# Reading a minibinder's interface with heme oxygenase

The target, a heme oxygenase from Pseudomonadota: MTATNNDPTTLNPNTSPTTAPPRSQRLKADTMATHEVLDKRIMASSPFDNPRNYARFLQAQYAFLRDVDALYEHAGLAALLPDLEQRRRYASIAADLRDLEAPLPSDAAEPPFGTELDLATALGWLYVSEGSKLGAAILYKLAGKIGLDEQFGARHLAGHPDGRARHWRDFTAVLDAAPLDAGGEERVVAGARAAFMRMHGHVEAYA

The starting design, a 73-residue minibinder: MSKKDMLFAIFIQLYALIMDSGNYTDEELEEFNDLFQELKELDMEEDISEEAAEKLLEKMKSLKRKVKERLAQ

Modelled complex:
């Protein structure tokens, strides 16, 4: 018999490195290639060259933020994430489009869901919505090159006083810890994939 | 000026050089996007590795030189 510690009441200090990764890391791995393709497509449209290109970028982002706005009133998400309402960006990006005198996207498509979405699917969509804030500090400085800031045209990119990294870590901690029923993991992944597909459609529509 | 500030400044210069010109190769766009992803990841870290930041800075400077040389032809 080997000298390994197999006592079920004693934790093995070396079991962590090869166990299943947290939910947020699995989502990142599942969606990373899609996200990179989307970013490349957005940058190829030169969104920070001039206000006209930027307005088209905003229209795509606005359409997505409209699609997901109901998440920020979702009772199950609010119970898990106390600052959910403060993360909401729909009003600020609408104001940014008005500054640029750009039309709000008016396509007839209704948002894909309301506040009744099951929690696992909602977490998947929220992962993409909250993840779309990553890089905003960089994009905000780029918007500054064409004369935009938090008072005119770039409100939705402006930083939170507590820092974007802290906001993201707080969200991923909630995501990783959320109790899900059987099939919940598949629904989180399906929600995130659906969100990226929806965002990609908007980027193509307004490119 | 912090290492992060220097990285942001060089990245903004790369955007102007590559995207504002509209004259870039597929390889240059791909490298630019890879650098953007690396910068986003580094920006999310509480304690930035000096080695990682310096390595990324050198990649950005290298791309900047490559593009400038091509555009000068």
């Amino acid at each position: 018999m080997t000298a390994t510690n197999n006592d079920p009441t004693t934790l093995n200090p070396n079991t962590s490195p090869t166990t299943a990764p947290p939910r947020s890391q699995r989502l990142k791995a599942d969606t990373m290639a899609t996200h990179e393709v989307l970013d490349k497509r957005i940058m190829a449209s030169s969104p920070f060259d001039n206000p006209r290109n930027y307005a088209r970028f905003l229209q795509a982002q606005y359409a997505f933020l409209r699609d997901v706005d109901a998440l920020y009133e979702h009772a199950g998400l609010a119970a898990l994430l106390p600052d959910l309402e403060q993360r909401r960006r729909y009003a600020s990006i609408a104001a940014d489009l008005r500054d640029l005198e750009a039309p709000l996207p008016s396509d007839a498509a209704e948002p894909p869901f309301g506040t009744e979405l099951d929690l696992a699917t909602a977490l998947g969509w929220l992962y993409v919505s909250e993840g779309s804030k990553l890089g905003a500090a960089i994009l905000y400085k780029l918007a500054g090159k064409i004369g935009l800031d938090e008072q005119f045209g770039a409100r939705h990119l402006a930083g939170h006083p507590d820092g974007r990294a802290r906001h993201w870590r707080d969200f991923t901690a909630v995501l990783d810890a959320a109790p899900l029923d059987a099939g919940g993991e598949e629904r989180v992944v399906a929600g995130a994939r659906a969100a990226f597909m929806r965002m990609h459609g908007h980027v193509e529509a307004y490119a | 000026m912090s290492k992060k500030d220097m990285l942001f400044a060089i990245f903004i210069q790369l955007y102007a050089l590559i995207m504002d010109s509209g004259n870039y190769t597929d390889e240059e766009l791909e490298e630019f996007n890879d650098l953007f992803q690396e910068l986003k990841e580094l920006d999310m870290e509480e304690d930035i590795s000096e080695e990682a930041a310096e390595k990324l800075l050198e990649k950005m400077k290298s791309l900047k030189r490559k593009v400038k040389e091509r555009l000068a032809q």

The site is mostly helical. The target's Met43, Phe48, Leu134, Ile138, Leu139, Leu142 and Trp168 offer nonpolar surface, alongside its charged Lys28, Glu36, Asp39, Lys40, Asp49 and Arg169. The binder meets them with its first two helices and a loop. All structures and binding outcomes here are computed estimates, and none has been measured.

## 1. I12V and F36Y

How does binding shift, if at all, with I12V and F36Y together?

Prediction: It shifts sharply downward, so we keep the starting design.

On the binder's first helix, Val12 lies against the target's Lys141 and Leu142, as isoleucine does. On its second, Tyr36 keeps phenylalanine's target partners, Met43, Ile138 and Leu139. These unchanged contacts don't explain the drop. A hydroxyl may be costly among nonpolar groups, but this design cannot separate the two mutations.

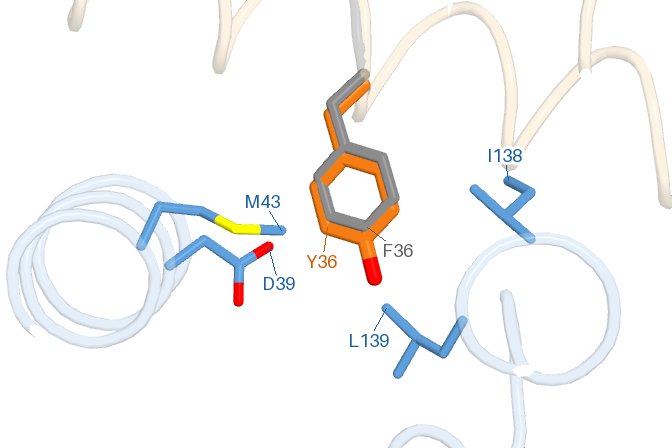
F36Y, with the old side chain in gray, the new one in orange and the target's Asp39, Met43, Ile138 and Leu139 in blue. Here and below, any dashes link polar atoms that lie close in one sampled model; the discussion ignores those that don't recur across predictions.

## 2. Q37R

Is Q37R expected to make a stronger or weaker binder than the starting design?

Prediction: Weaker, and glutamine stays.

Gln37, on the binder's second helix, hydrogen-bonds to the target's Asp39. The longer arginine instead rests against the target's Glu36 and forms a salt bridge there. The new charge pair apparently fails to repay the lost hydrogen bond.

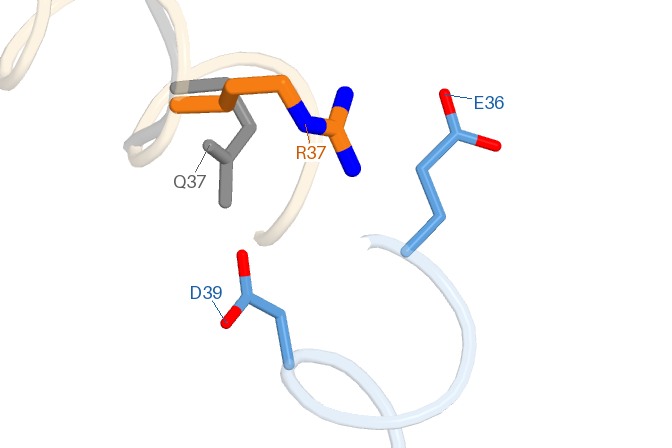
Q37R beside the target's Glu36 and Asp39.

## 3. E30D

Before E30D goes on an order sheet, should we expect it to hurt binding?

Prediction: Yes, binding suffers, so we leave it out.

Both glutamate and aspartate at this position on the binder's second helix form a salt bridge with the target's Lys40. Aspartate is one carbon shorter and may reach its partner less comfortably, though the contacts themselves show no difference.

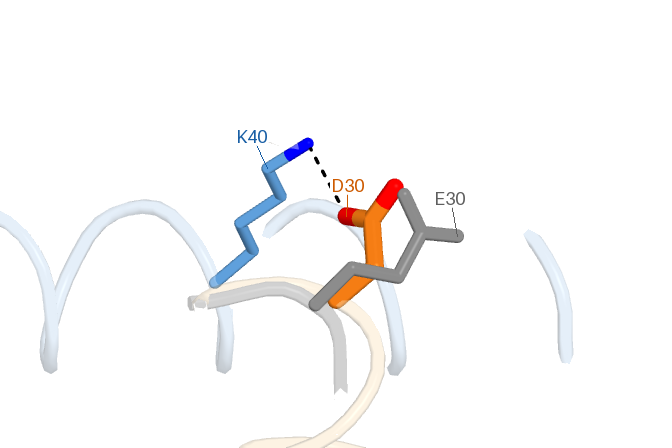
E30D with the target's Lys40.

## 4. F32Y and L39F

Do F32Y and L39F together leave binding increased, decreased or unchanged?

Prediction: Greatly decreased, and neither is kept.

In the starting binder's second helix, Phe32 rests on the target's Met43, and Leu39 on the target's Ile138. The mutated binder cannot be placed reliably, so we have no new contacts to read. The added hydroxyl, the bulkier ring or both could disturb the nonpolar fit.

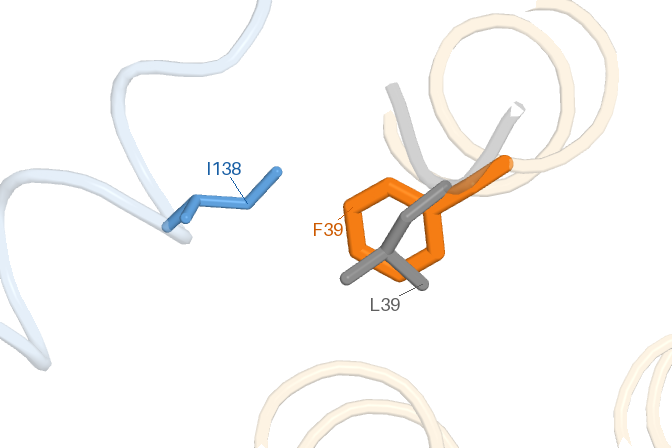
L39F next to the target's Ile138.

## 5. E41Q

What should we expect of E41Q, relative to the best design so far?

Prediction: Binding is likely to be badly impaired, and the starting design stands.

Glu41, on the binder's second helix, forms a salt bridge with the target's Lys28. With glutamine, no dependable bound arrangement emerges. Since the two side chains are nearly the same size, the negative charge is probably what matters.

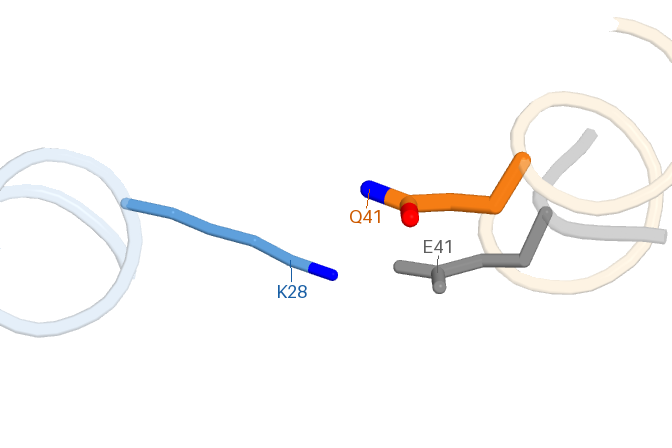
E41Q with the target's Lys28.

## 6. F8M

Which way, if any, does F8M shift binding?

Prediction: Upward, and F8M is carried forward.

Phe8, on the binder's first helix, contacts the target's Ala137, Ile138 and Lys141. Methionine keeps Ala137 and Ile138 and adds no new partner, so the contacts alone don't account for the gain. Perhaps a nonaromatic side chain settles against this target helix more easily than a broad, rigid ring.

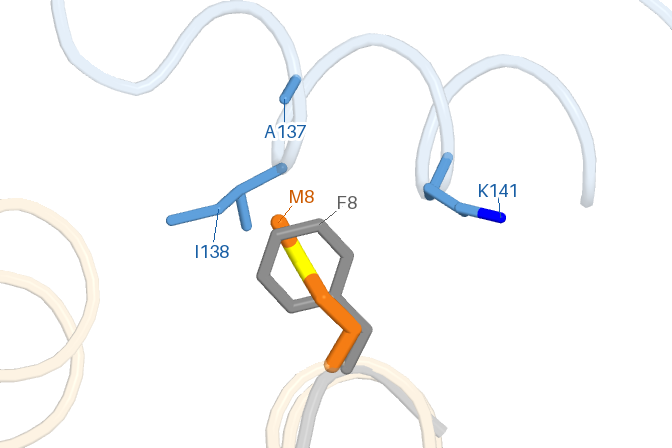
F8M beside the target's Ala137, Ile138 and Lys141.

## 7. I12V

Should adding I12V alone give a stronger or weaker binder than the best design so far?

Prediction: Stronger, so I12V joins F8M.

The binder's Val12 retains isoleucine's contacts with the target's Lys141 and Leu142 and also meets its Lys145. A smaller side chain may let the helices sit closer. This points to F36Y as the likely trouble in design 1, although that design also lacks F8M.

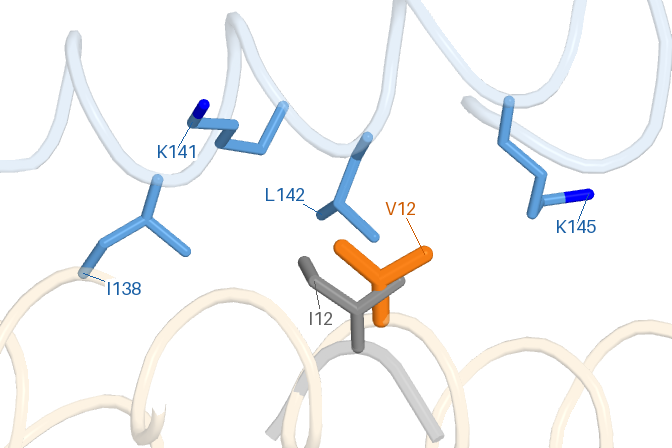
I12V among the target's Ile138, Lys141, Leu142 and Lys145.

## 8. Q37K and M44Y

Suppose we order Q37K with M44Y: does the pair hurt binding?

Prediction: Yes, severely, and both are set aside.

On the binder's second helix, Lys37 gives up glutamine's hydrogen bond to the target's Asp39, gaining contact with its Met32 and a salt bridge to its Glu36. Further along, the binder's Met44 touches the target's Leu134 and Trp168, whereas tyrosine keeps only Leu134. The binder's Glu46 also stops packing against the target's Arg169. Either mutation could be responsible for the decline.

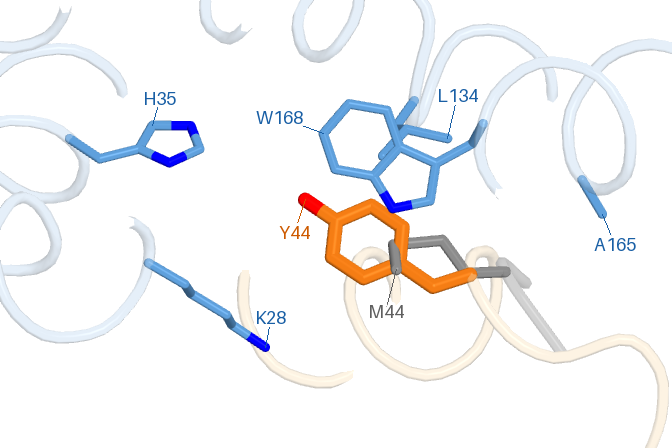
M44Y with the target's Lys28, His35, Leu134, Ala165 and Trp168.

## 9. L29K

How would you classify binding after L29K: increased, decreased or unchanged?

Prediction: Essentially unchanged, and leucine stays.

Leu29, on the binder's second helix, has no consistent target partner in the best design so far. Lysine reaches the target's Ala44, and the binder's Gln37 gains packing against the target's Asp39. Extra contacts, then, need not improve a design.

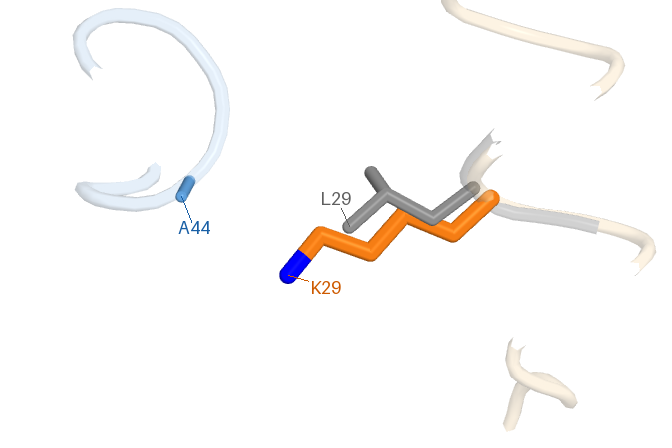
L29K near the target's Ala44.

## 10. E46A

What is the expected outcome of E46A?

Prediction: Binding is likely far poorer than in the best design so far, which we keep.

From a binder loop, Glu46 lies along the target's Arg169 and forms a salt bridge with it. Alanine has neither the reach nor the charge and makes no lasting contact. Elsewhere, the binder's Asn33 picks up the target's Met43, while the binder's Gln37 leaves the target's Glu36. The missing interaction with Arg169 is the simplest explanation.

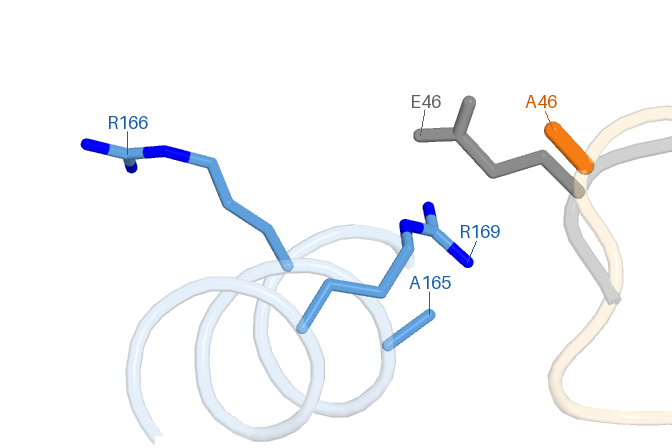
E46A beside the target's Ala165, Arg166 and Arg169.

## 11. E30L and F36H

Can you tell how binding shifts, if at all, with E30L and F36H?

Prediction: It shifts steeply downward, and neither is adopted.

Leucine cannot reproduce the salt bridge from the binder's Glu30 to the target's Lys40. Histidine puts a smaller, polar ring where the binder's Phe36 meets the target's Met43, Ile138 and Leu139. Both changes are plausible liabilities, but the modelled complex is too uncertain to show new contacts, and we cannot divide the blame.

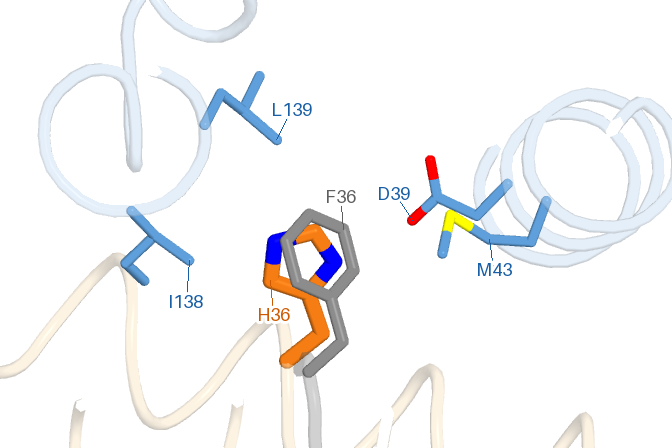
F36H among the target's Asp39, Met43, Ile138 and Leu139.

## 12. Q37R

With F8M and I12V in place, should Q37R make a stronger or weaker binder?

Prediction: Weaker again, so glutamine remains.

The binder's Gln37 now touches the target's Glu36 while hydrogen-bonding to its Asp39. Arginine once more trades that bond for a salt bridge to Glu36, and the binder's Asn33 gains contact with the target's Met43. Seeing the same trade in two backgrounds supports the idea that the Asp39 bond is the more useful one.

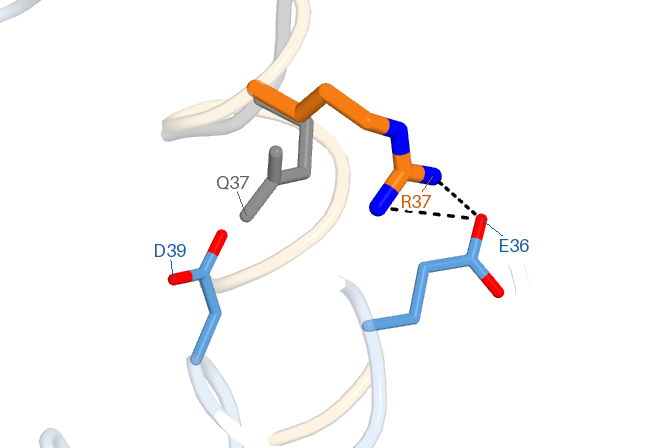
Q37R with the target's Glu36 and Asp39.

## 13. Q37N

If Q37N were on our order sheet, would it hurt binding?

Prediction: Yes, binding suffers, and we pass it over.

Asparagine keeps glutamine's amide on a shorter stem. It only grazes the target's Asp39, losing both that hydrogen bond and the contact with the target's Glu36. The binder's Asn33 also moves from the target's Lys40 to its Met43, and the binder's Glu46 loses packing against the target's Arg169. Position 37 seems to need the length of glutamine as well as its chemistry.

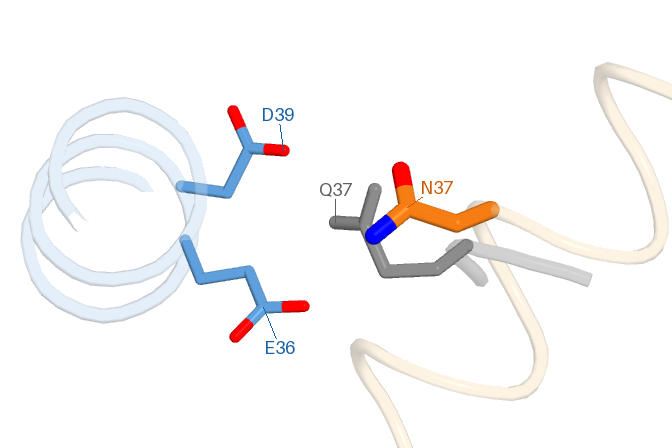
Q37N near the target's Glu36 and Asp39.

## 14. M8I

Is binding increased, decreased or unchanged by M8I?

Prediction: About unchanged, so we continue with methionine.

In the best design so far, the binder's Met8 touches the target's Ala137, Ile138 and Lys141. Isoleucine lets go of Ala137 at little apparent cost. This fits a position that accepts nonaromatic, hydrophobic side chains of different shapes.

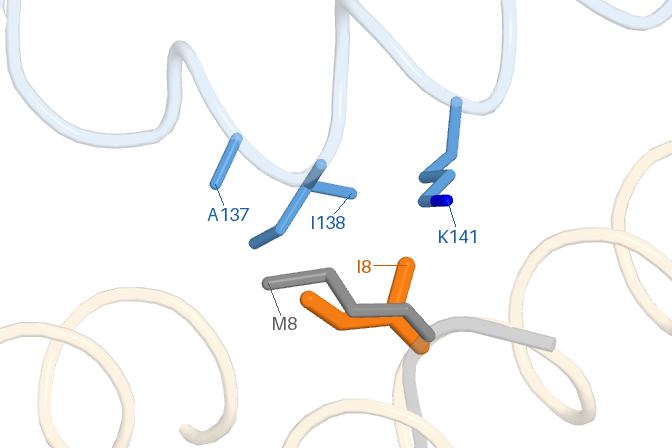
M8I beside the target's Ala137, Ile138 and Lys141.

## 15. M19I and D20K

What do you expect from M19I with D20K, relative to the best design so far?

Prediction: Binding is likely improved, and both are carried forward.

On the binder's first helix, Met19 only brushes the target's Met43, Ser46 and Asp49, whereas isoleucine settles against Met43 and Ser46. The binder's Asp20 forms a salt bridge with the target's Lys145 but sits near its negatively charged Asp49. Lysine gives up that bridge and lies against Asp49.

Elsewhere, the binder's Asn33 gains a hydrogen bond to the target's Glu36 backbone and contact with its Asp39, while the binder's Tyr15 loses touch with the target's Lys145. Closer packing and relief of charge repulsion may both help, but neither mutation is tested alone.

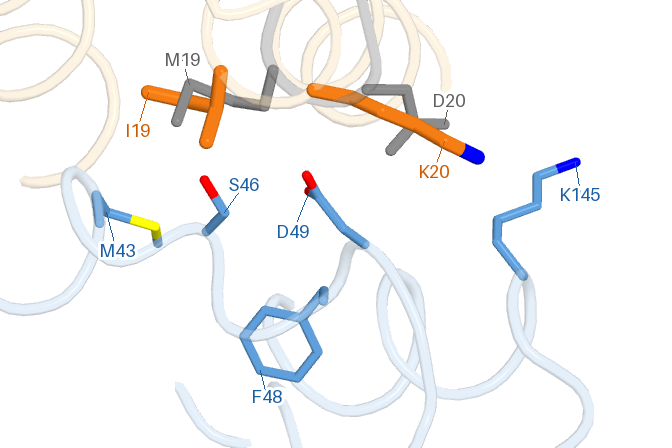
M19I and D20K with the target's Met43, Ser46, Phe48, Asp49 and Lys145.

## 16. Y15R

Does Y15R shift binding, and in which direction?

Prediction: It shifts far downward, so tyrosine stays.

Tyr15, on the binder's first helix, nestles against the target's Met43, Phe48 and Leu142. It also hydrogen-bonds to the target's loop, through the backbone of Phe48 and Asp49 and the side chain of Asp49. With arginine, the binder has no trustworthy placement. A flexible, charged chain probably cannot replace this combination of ring and hydroxyl, even with an acid nearby.

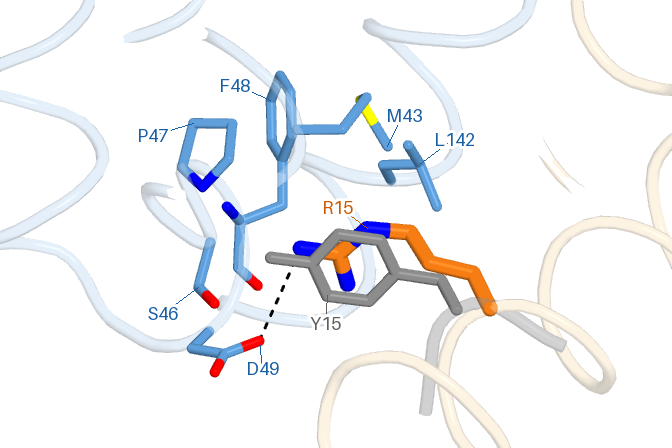
Y15R among the target's Met43, Ser46, Pro47, Phe48, Asp49 and Leu142.

## 17. M44T

Would you expect M44T to give a stronger or weaker binder than the best design so far?

Prediction: Weaker, and methionine is retained.

From the binder's second helix, Met44 reaches the target's Leu134, Arg164, Ala165 and Trp168. Threonine touches only Leu134, and is probably too short and polar for this patch. The binder's Asn33 gains the target's Met43 but loses its Lys40 and the Glu36 backbone bond, and the binder's Phe36 parts from the target's Asp39.

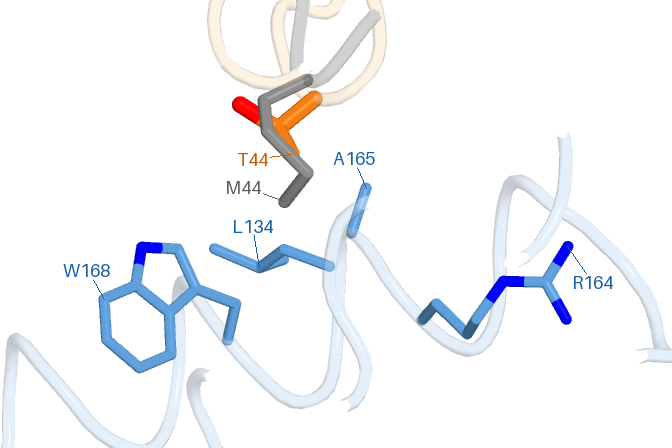
M44T beside the target's Leu134, Arg164, Ala165 and Trp168.

## What does this target want?

The best design overall carries F8M, I12V, M19I and D20K, all on the first helix. It is predicted to bind far better than the start, with a confidently modelled interface.

Its sequence: MSKKDMLMAIFVQLYALIIKSGNYTDEELEEFNDLFQELKELDMEEDISEEAAEKLLEKMKSLKRKVKERLAQ

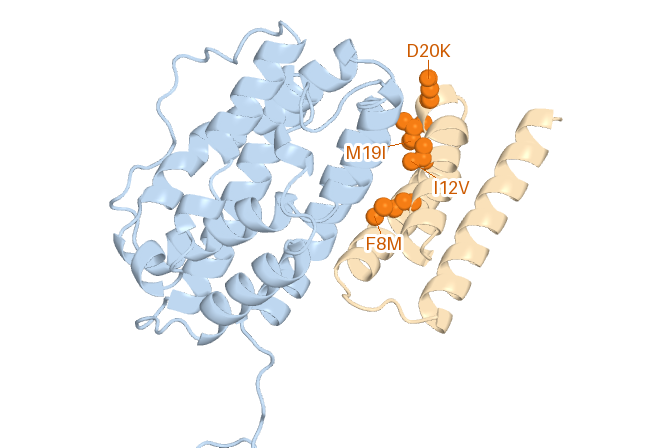
The whole final complex, with the target in pale blue, the binder in pale orange and the side chains that differ from the start as orange spheres.

The predictions favor a nonpolar face over the target's Met43, Ile138 and Leu142. On the binder, that means methionine or isoleucine at 8, valine at 12 and tyrosine at 15, which also hydrogen-bonds to the target's loop. They favor retaining the binder's Phe32, Phe36 and Leu39, though the evidence there comes from paired mutations, and its long Met44 for reaching the target's Trp168.

Around that face, the predictions favor glutamates at binder positions 30, 41 and 46, opposite the target's Lys40, Lys28 and Arg169 respectively. They prefer glutamine at binder position 37 for the target's Asp39, and the binder's Ile19 and Lys20 together beside the target loop bearing Ser46 and Asp49.

In the binder, they argue against removing the charge at 41 or 46, shortening the side chain at 30, 37 or 44, and placing arginine at 15 or 37. More tentatively, they also discourage a more polar ring at 36.